Biochemist: The target is an SCO family protein from Frankiaceae.

Target sequence: MPKPTTTLTDAAGNPFDLRAATAGKVTMVFFGFTSCPDICPTTMADLAAARSLLTPAQREDLKVVFVATDPERDTPAAVRRWLGQFDASFIGVTGTWDDVVGLAGQLGVPLAPPRQDPDGARVVPHGSQVTAFGPDGVARVAYQAGTTVVDYAHDIPLLIRGEH

Starting minibinder: QMSSRAAATLLLEKVFKELGIQPTEEEFQKIRDAMHETFFKGMDGMTAEEVLKKKGFTLKDMKKWVLKQLQ

Predicted complex (target, then binder):
Amino acid sequence: MPKPTTTLTDAAGNPFDLRAATAGKVTMVFFGFTSCPDICPTTMADLAAARSLLTPAQREDLKVVFVATDPERDTPAAVRRWLGQFDASFIGVTGTWDDVVGLAGQLGVPLAPPRQDPDGARVVPHGSQVTAFGPDGVARVAYQAGTTVVDYAHDIPLLIRGEH
Amino acid sequence: QMSSRAAATLLLEKVFKELGIQPTEEEFQKIRDAMHETFFKGMDGMTAEEVLKKKGFTLKDMKKWVLKQLQ
């Protein structure tokens, strides 16, 4: 599965093309929202920790892309601020709901529109998987909930070398 | 929003960075799980700083605790 071609928006408000922005790099793509109580911050922290265990050269060969799924709350600035808690190198991207759903559909990630429960709580259904692309731009692995820092830190060097 | 697992993970990353120590993957995982169990269980929605304050631990205390786990 090659990287999708849908253009989104980066934290600076500029067009973001996933293929161009991550060319030649191992790329982790995760769909989430900044008010997620558990799986999103846990996943981002685990990726940040895994990145911290890499050599400087390996860090340069890794891109982590967070695709915001709650456009009403997750402005580019809000996503940038939230991601900064985990790792300043992480790329936050936004877009229209249609573009985000289109991108997620190409990766087999289930999304549903944000809604509000009767109690006032906001629900943003999303998949929990991290899609990993090799340096050749081909999807190699879909990491499910429960993937650990050890799993990411072990695999990233292998993906960089094309050995996964 | 910050889960207790995320807070523990980020604190441990910070501690190793400040100590100048590069743990193995397995050491990181083991110590993170112990830190979460010991200090962070039930503390969802709190930053690491808030958790440490509630537990009466300073960052300096946490650094000593982590060094002990590496032995």

Structural biologist: Every structure and outcome here comes from computation, not from measurement.

Biochemist: In the binder, loop residue S3 touches target D38 and hydrogen-bonds to target T42, while A6 in helix 1 rests on target P41. Tell me if S3H/A6V compromises binding.

Structural biologist: Yes, predicted binding is compromised, and the mutant has no reliable placement on the target. Both side chains grow, so crowding is plausible, but I can't separate their effects.

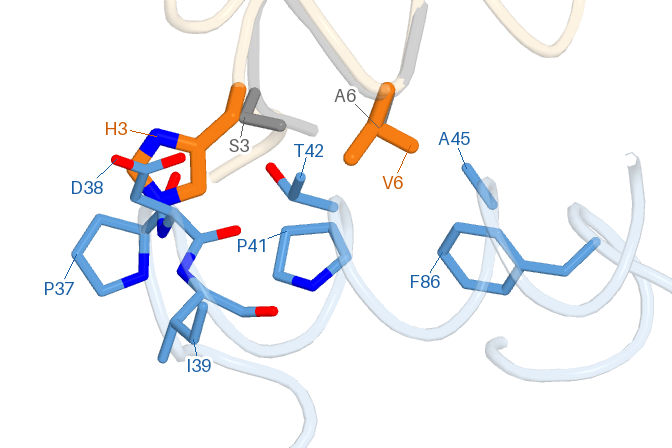
S3H/A6V laid onto the earlier pose near target P37, D38, P41 and T42, with old side chains gray, new ones orange and target residues blue. Here and below, any dashes link polar atoms that lie close in one sampled model; the discussion ignores those that don't recur across predictions.

Biochemist: Binder R32, in helix 2, forms a salt bridge with target D46. What is the expected effect of R32Y?

Structural biologist: It is expected to diminish binding. No convincing complex emerges, probably because neutral tyrosine cannot replace arginine's positive charge opposite the aspartate.

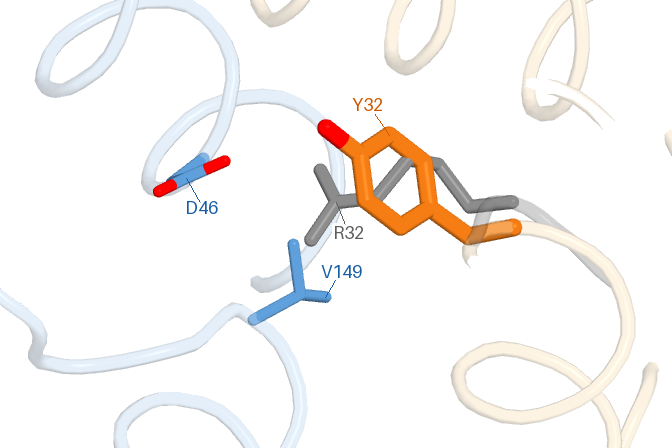
R32Y beside target D46 and V149.

Biochemist: F28, also in binder helix 2, lies against target A49, L53 and V149. After F28I, how well does the binder bind?

Structural biologist: Less well, the prediction suggests, and its position is uncertain. Isoleucine is still hydrophobic, but its shorter, branched shape may not span that patch as the ring does.

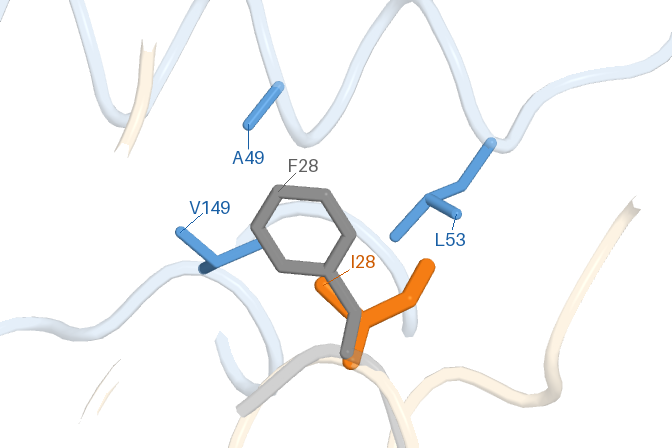
F28I laid onto the earlier pose, with target A49, L53 and V149.

Biochemist: Q29N/R32S changes binder Q29, which touches target T148 and V150 from helix 2, and the arginine paired with target D46. Does it compromise binding?

Structural biologist: Yes, modelled binding weakens, with no dependable new contacts to describe. Losing the salt bridge would fit the R32Y result, though shortening the glutamine may also matter.

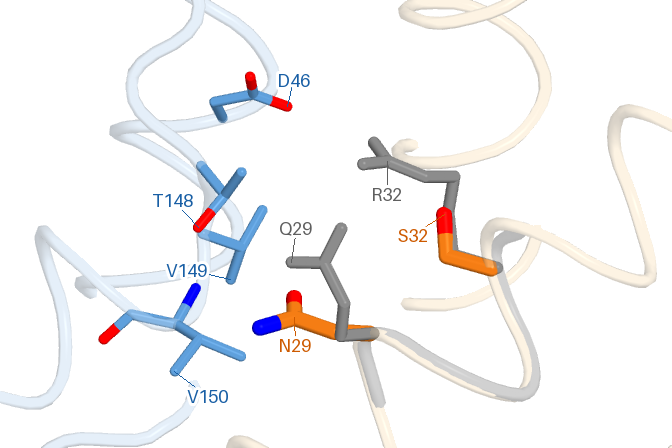
Q29N/R32S on the earlier pose, with target D46, T148, V149 and V150.

Biochemist: What should I expect from A6G/F28N, at the binder's contacts with target P41 and with the target's A49, L53 and V149 patch?

Structural biologist: Expect diminished binding. The mutant finds no clear docking position. Glycine may loosen helix 1, and asparagine puts a polar group against a hydrophobic surface; either could be responsible.

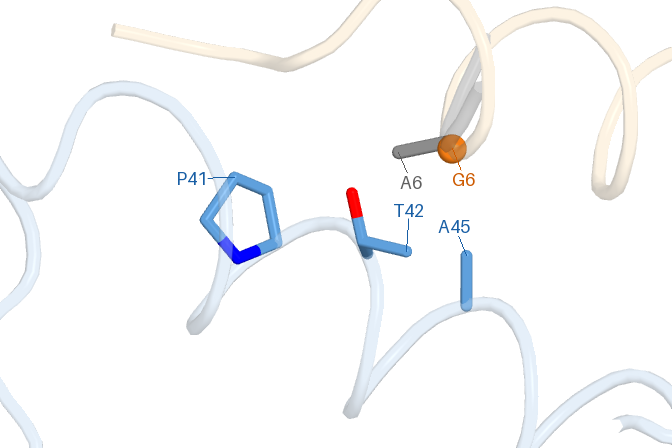
A6G on the earlier pose, near target P41, T42 and A45.

Biochemist: M2, in the binder's opening loop, leans on target Q85 and F86. How well does the M2W mutant bind?

Structural biologist: Probably less well than before, by the prediction. Its arrangement is unresolved, but a bulky, rigid indole may fit poorly where flexible methionine can adapt.

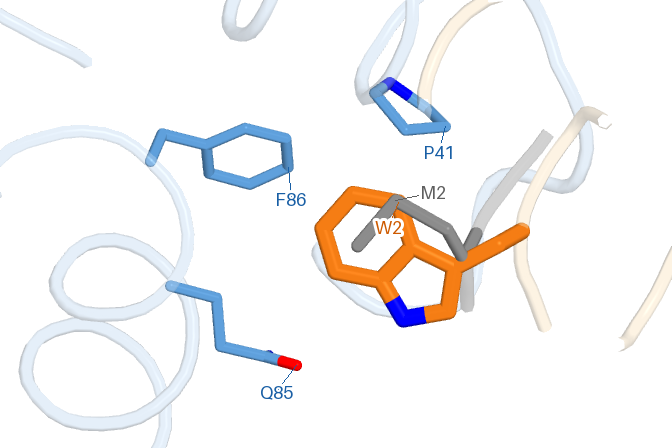
M2W with target P41, Q85 and F86.

Biochemist: Tell me if A6L alone, at the binder's contact with target P41, compromises binding.

Structural biologist: It does in the model, which cannot place the binder with confidence. I infer that helix 1 lies too close to the target here to accommodate leucine.

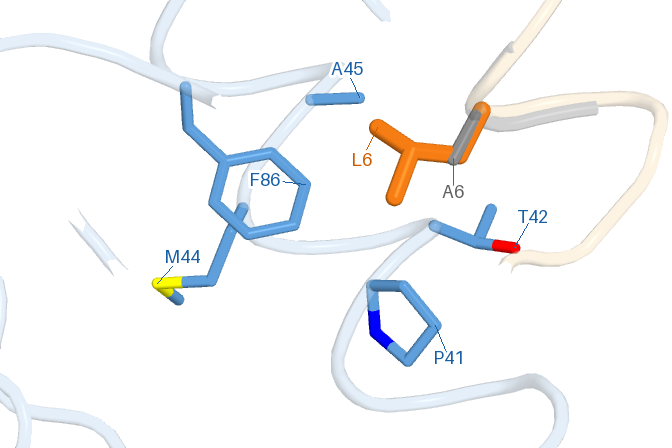
A6L overlaid on the earlier pose, among target P41, T42, M44, A45 and F86.

Biochemist: And what is the expected effect of A6H, at that same contact with target P41?

Structural biologist: Binding is expected to diminish, again without a trustworthy pose. Histidine and leucine differ chemically but both are much larger than alanine, which supports a size limit. The starting design remains the running best.

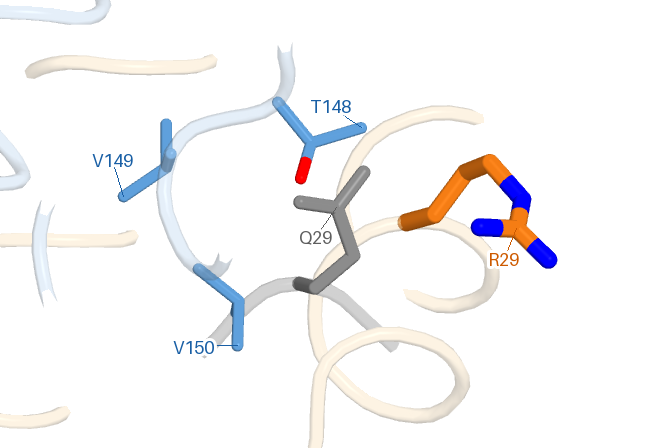
Q29R with target T148, V149 and V150.

Biochemist: For Q29R, which replaces the binder glutamine lying against target T148 and V150, how well does the mutant bind?

Structural biologist: Less well, as computed, and no reliable complex results. A long, charged side chain may be hard to accommodate against these uncharged residues.

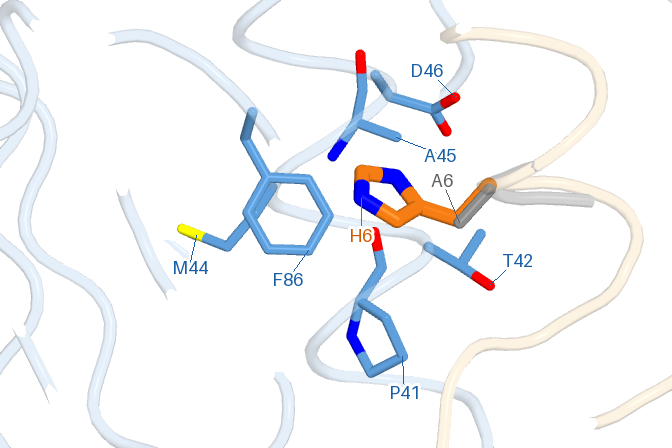
A6H on the earlier pose, among target P41, T42, M44, A45, D46 and F86.

Biochemist: E13, in binder helix 1, touches target S52. Does E13M compromise binding?

Structural biologist: It doesn't; it greatly strengthens predicted binding. Binder M13 settles onto target A48 and A49. Those small helical residues offer a nonpolar surface that probably suits methionine much better than a carboxylate. This mutant becomes the running best.

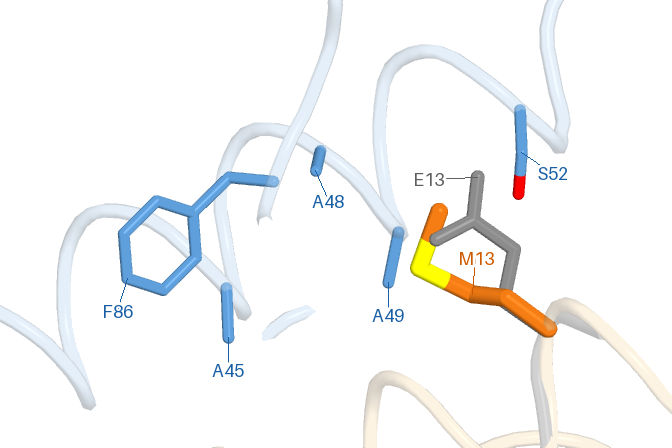
E13M with target A45, A48, A49, S52 and F86.

Biochemist: With M13 in place, binder S3 still touches target D38 and hydrogen-bonds to target T42. What is the expected effect of S3D?

Structural biologist: Essentially none is expected. Binder D3 loses that hydrogen bond and sits against the like charge of target D38. Binder Q1 loses contact with target T34, S35 and P37, while binder Q22 gains a hydrogen bond to the backbone of target S52. The contacts don't readily explain so little change. The running best keeps serine.

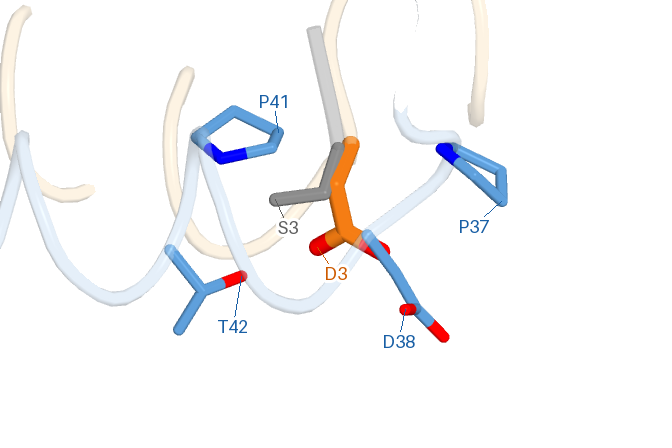
S3D near target P37, D38, P41 and T42.

Biochemist: Binder T9, in helix 1, rests on target A45, and binder Q22, in a loop, hydrogen-bonds to the backbone of target L53. After T9K/Q22Y, how well does it bind?

Structural biologist: Far less well than the running best, by the prediction, with no credible docking. Lysine may crowd the target helix, and tyrosine may disrupt the hydrogen bond, but neither mutation is tested alone.

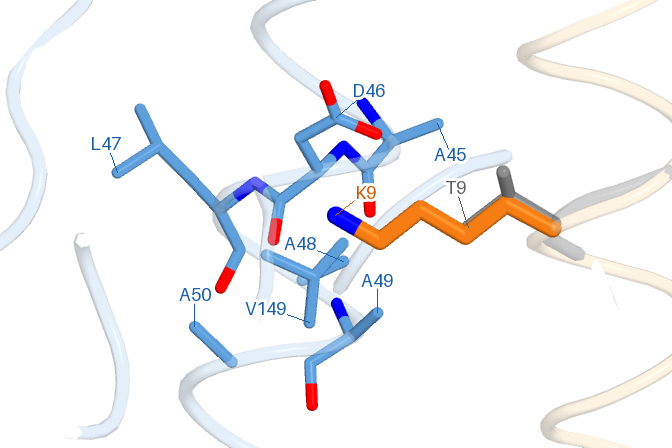
T9K on the earlier pose, near target A45, D46, A48, A49 and V149.

Biochemist: In the running best, binder Q29 hydrogen-bonds to the backbone of target V149 and touches target V150. Tell me if Q29W compromises binding.

Structural biologist: Yes, predicted binding is severely compromised. The binder adopts a different pose, in which W29 hydrogen-bonds to target S128 and contacts target Q129 and Q144. Like arginine, tryptophan may be too large for the original site, where glutamine's amide can reach the backbone.

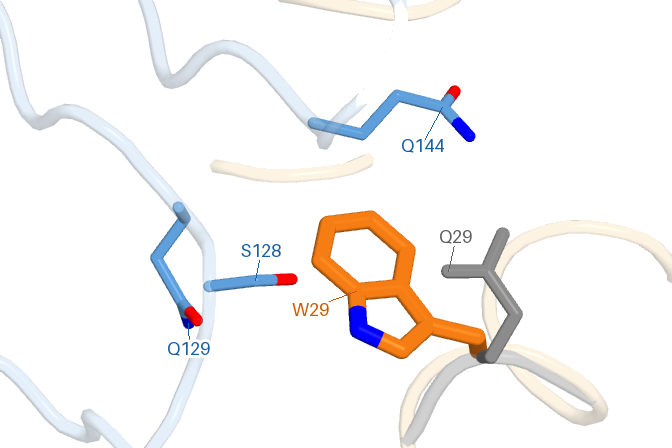
Q29W with target S128, Q129 and Q144, the old binder laid onto the new pose.

Biochemist: A6L/M13K changes the binder residues touching target P41 and target A48 and A49. What effect is expected?

Structural biologist: Binding is expected to fall sharply, and the placement becomes uncertain. A6L is already unfavorable alone, and lysine puts a charge back beside the alanines. Both may contribute, in unknown shares.

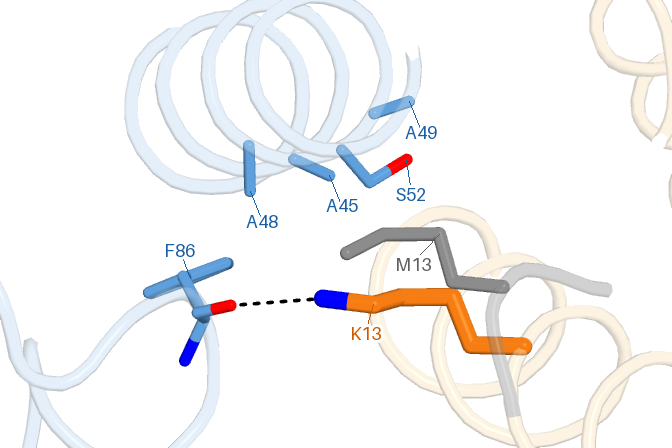
M13K with target A45, A48, A49, S52 and F86.

Biochemist: In binder helix 1, R5 touches target T42, and L10 lies against target A45 and F86. How well does R5L/L10K bind?

Structural biologist: Much less well, as modelled, with no dependable view of its contacts. Burying lysine in leucine's hydrophobic site is a plausible cost, though I can't exclude an effect of R5L. The running best still carries only E13M.

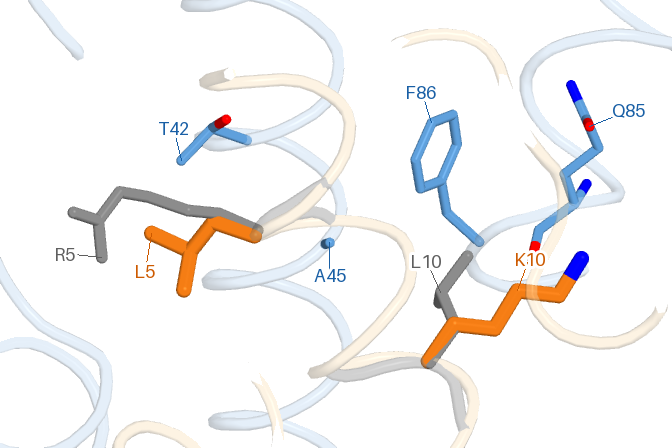
R5L/L10K on the earlier pose, with target T42, A45, Q85 and F86.

Biochemist: Binder S3 contacts target D38 and T42, while E26 in binder helix 2 only grazes target V150. Does S3A/E26L compromise binding?

Structural biologist: No, it strengthens predicted binding. Binder L26 now packs against target V150, and binder A3 stays against target D38 without serine's hydrogen bond. Binder Q22 gains a hydrogen bond to the backbone of target S52, while binder Q1 lets go of target T34, S35 and W82. Better nonpolar cover for the valine may help, but neither mutation is isolated. Both pass into the running best.

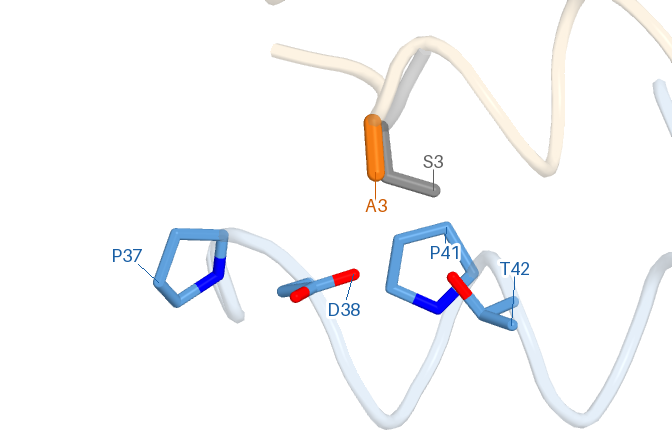
S3A near target P37, D38, P41 and T42.

Biochemist: E25, in binder helix 2, contacts target V150, A153 and H154. After E25A, how well does the binder bind?

Structural biologist: Better than before, the prediction says. Of those partners, binder A25 keeps only target V150, and binder F28 loses touch with target L53, so added contacts don't explain the gain. Removing a charge beside a largely nonpolar surface may lower the cost of shedding water. E25A is kept.

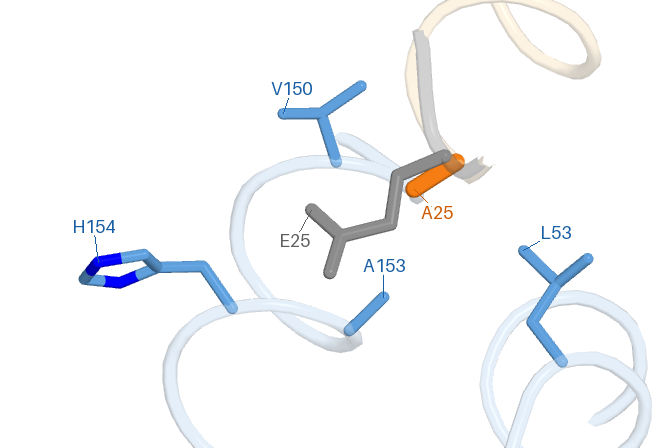
E25A with target L53, V150, A153 and H154.

Biochemist: Which design is best overall?

Structural biologist: The one carrying S3A/E13M/E25A/E26L, which is predicted to bind far better than the start and has a confidently modelled interface.

Its sequence: QMASRAAATLLLMKVFKELGIQPTALEFQKIRDAMHETFFKGMDGMTAEEVLKKKGFTLKDMKKWVLKQLQ

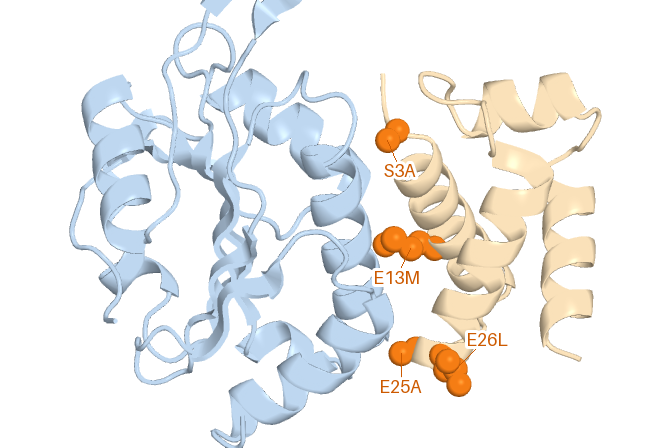
The whole final complex, with the target pale blue, the binder pale orange and side chains that differ from the start as orange spheres.

Biochemist: What does this target want from a binder?

Structural biologist: The predictions favor a mostly nonpolar face with a few polar anchors. Along binder helix 1, they favor a small alanine at 6 against target P41, threonine at 9 on target A45, and leucine at 10 on target A45 and F86. Methionine at 13, over target A48 and A49, gives the clearest single gain. In the opening loop, binder M2 meets target F86, and binder A3 makes a backbone hydrogen bond with target P37.

On helix 2, they favor phenylalanine at 28 against target A49 and V149, and alanine over glutamate at 25 beside target V150. The anchors are binder R32, paired with target D46; binder Q29, bonded to the backbone of target V149; and binder Q22, bonded to the backbones of target S52 and L53. The preferences at binder positions 9, 10, 22 and 26 are less certain because they rest on paired mutations, and L26 is not among the final design's main contacts.

The predictions disfavor larger side chains at binder positions 2, 6 and 29, losing the ring at 28 or the positive charge at 32, and placing charges against the target's nonpolar patches.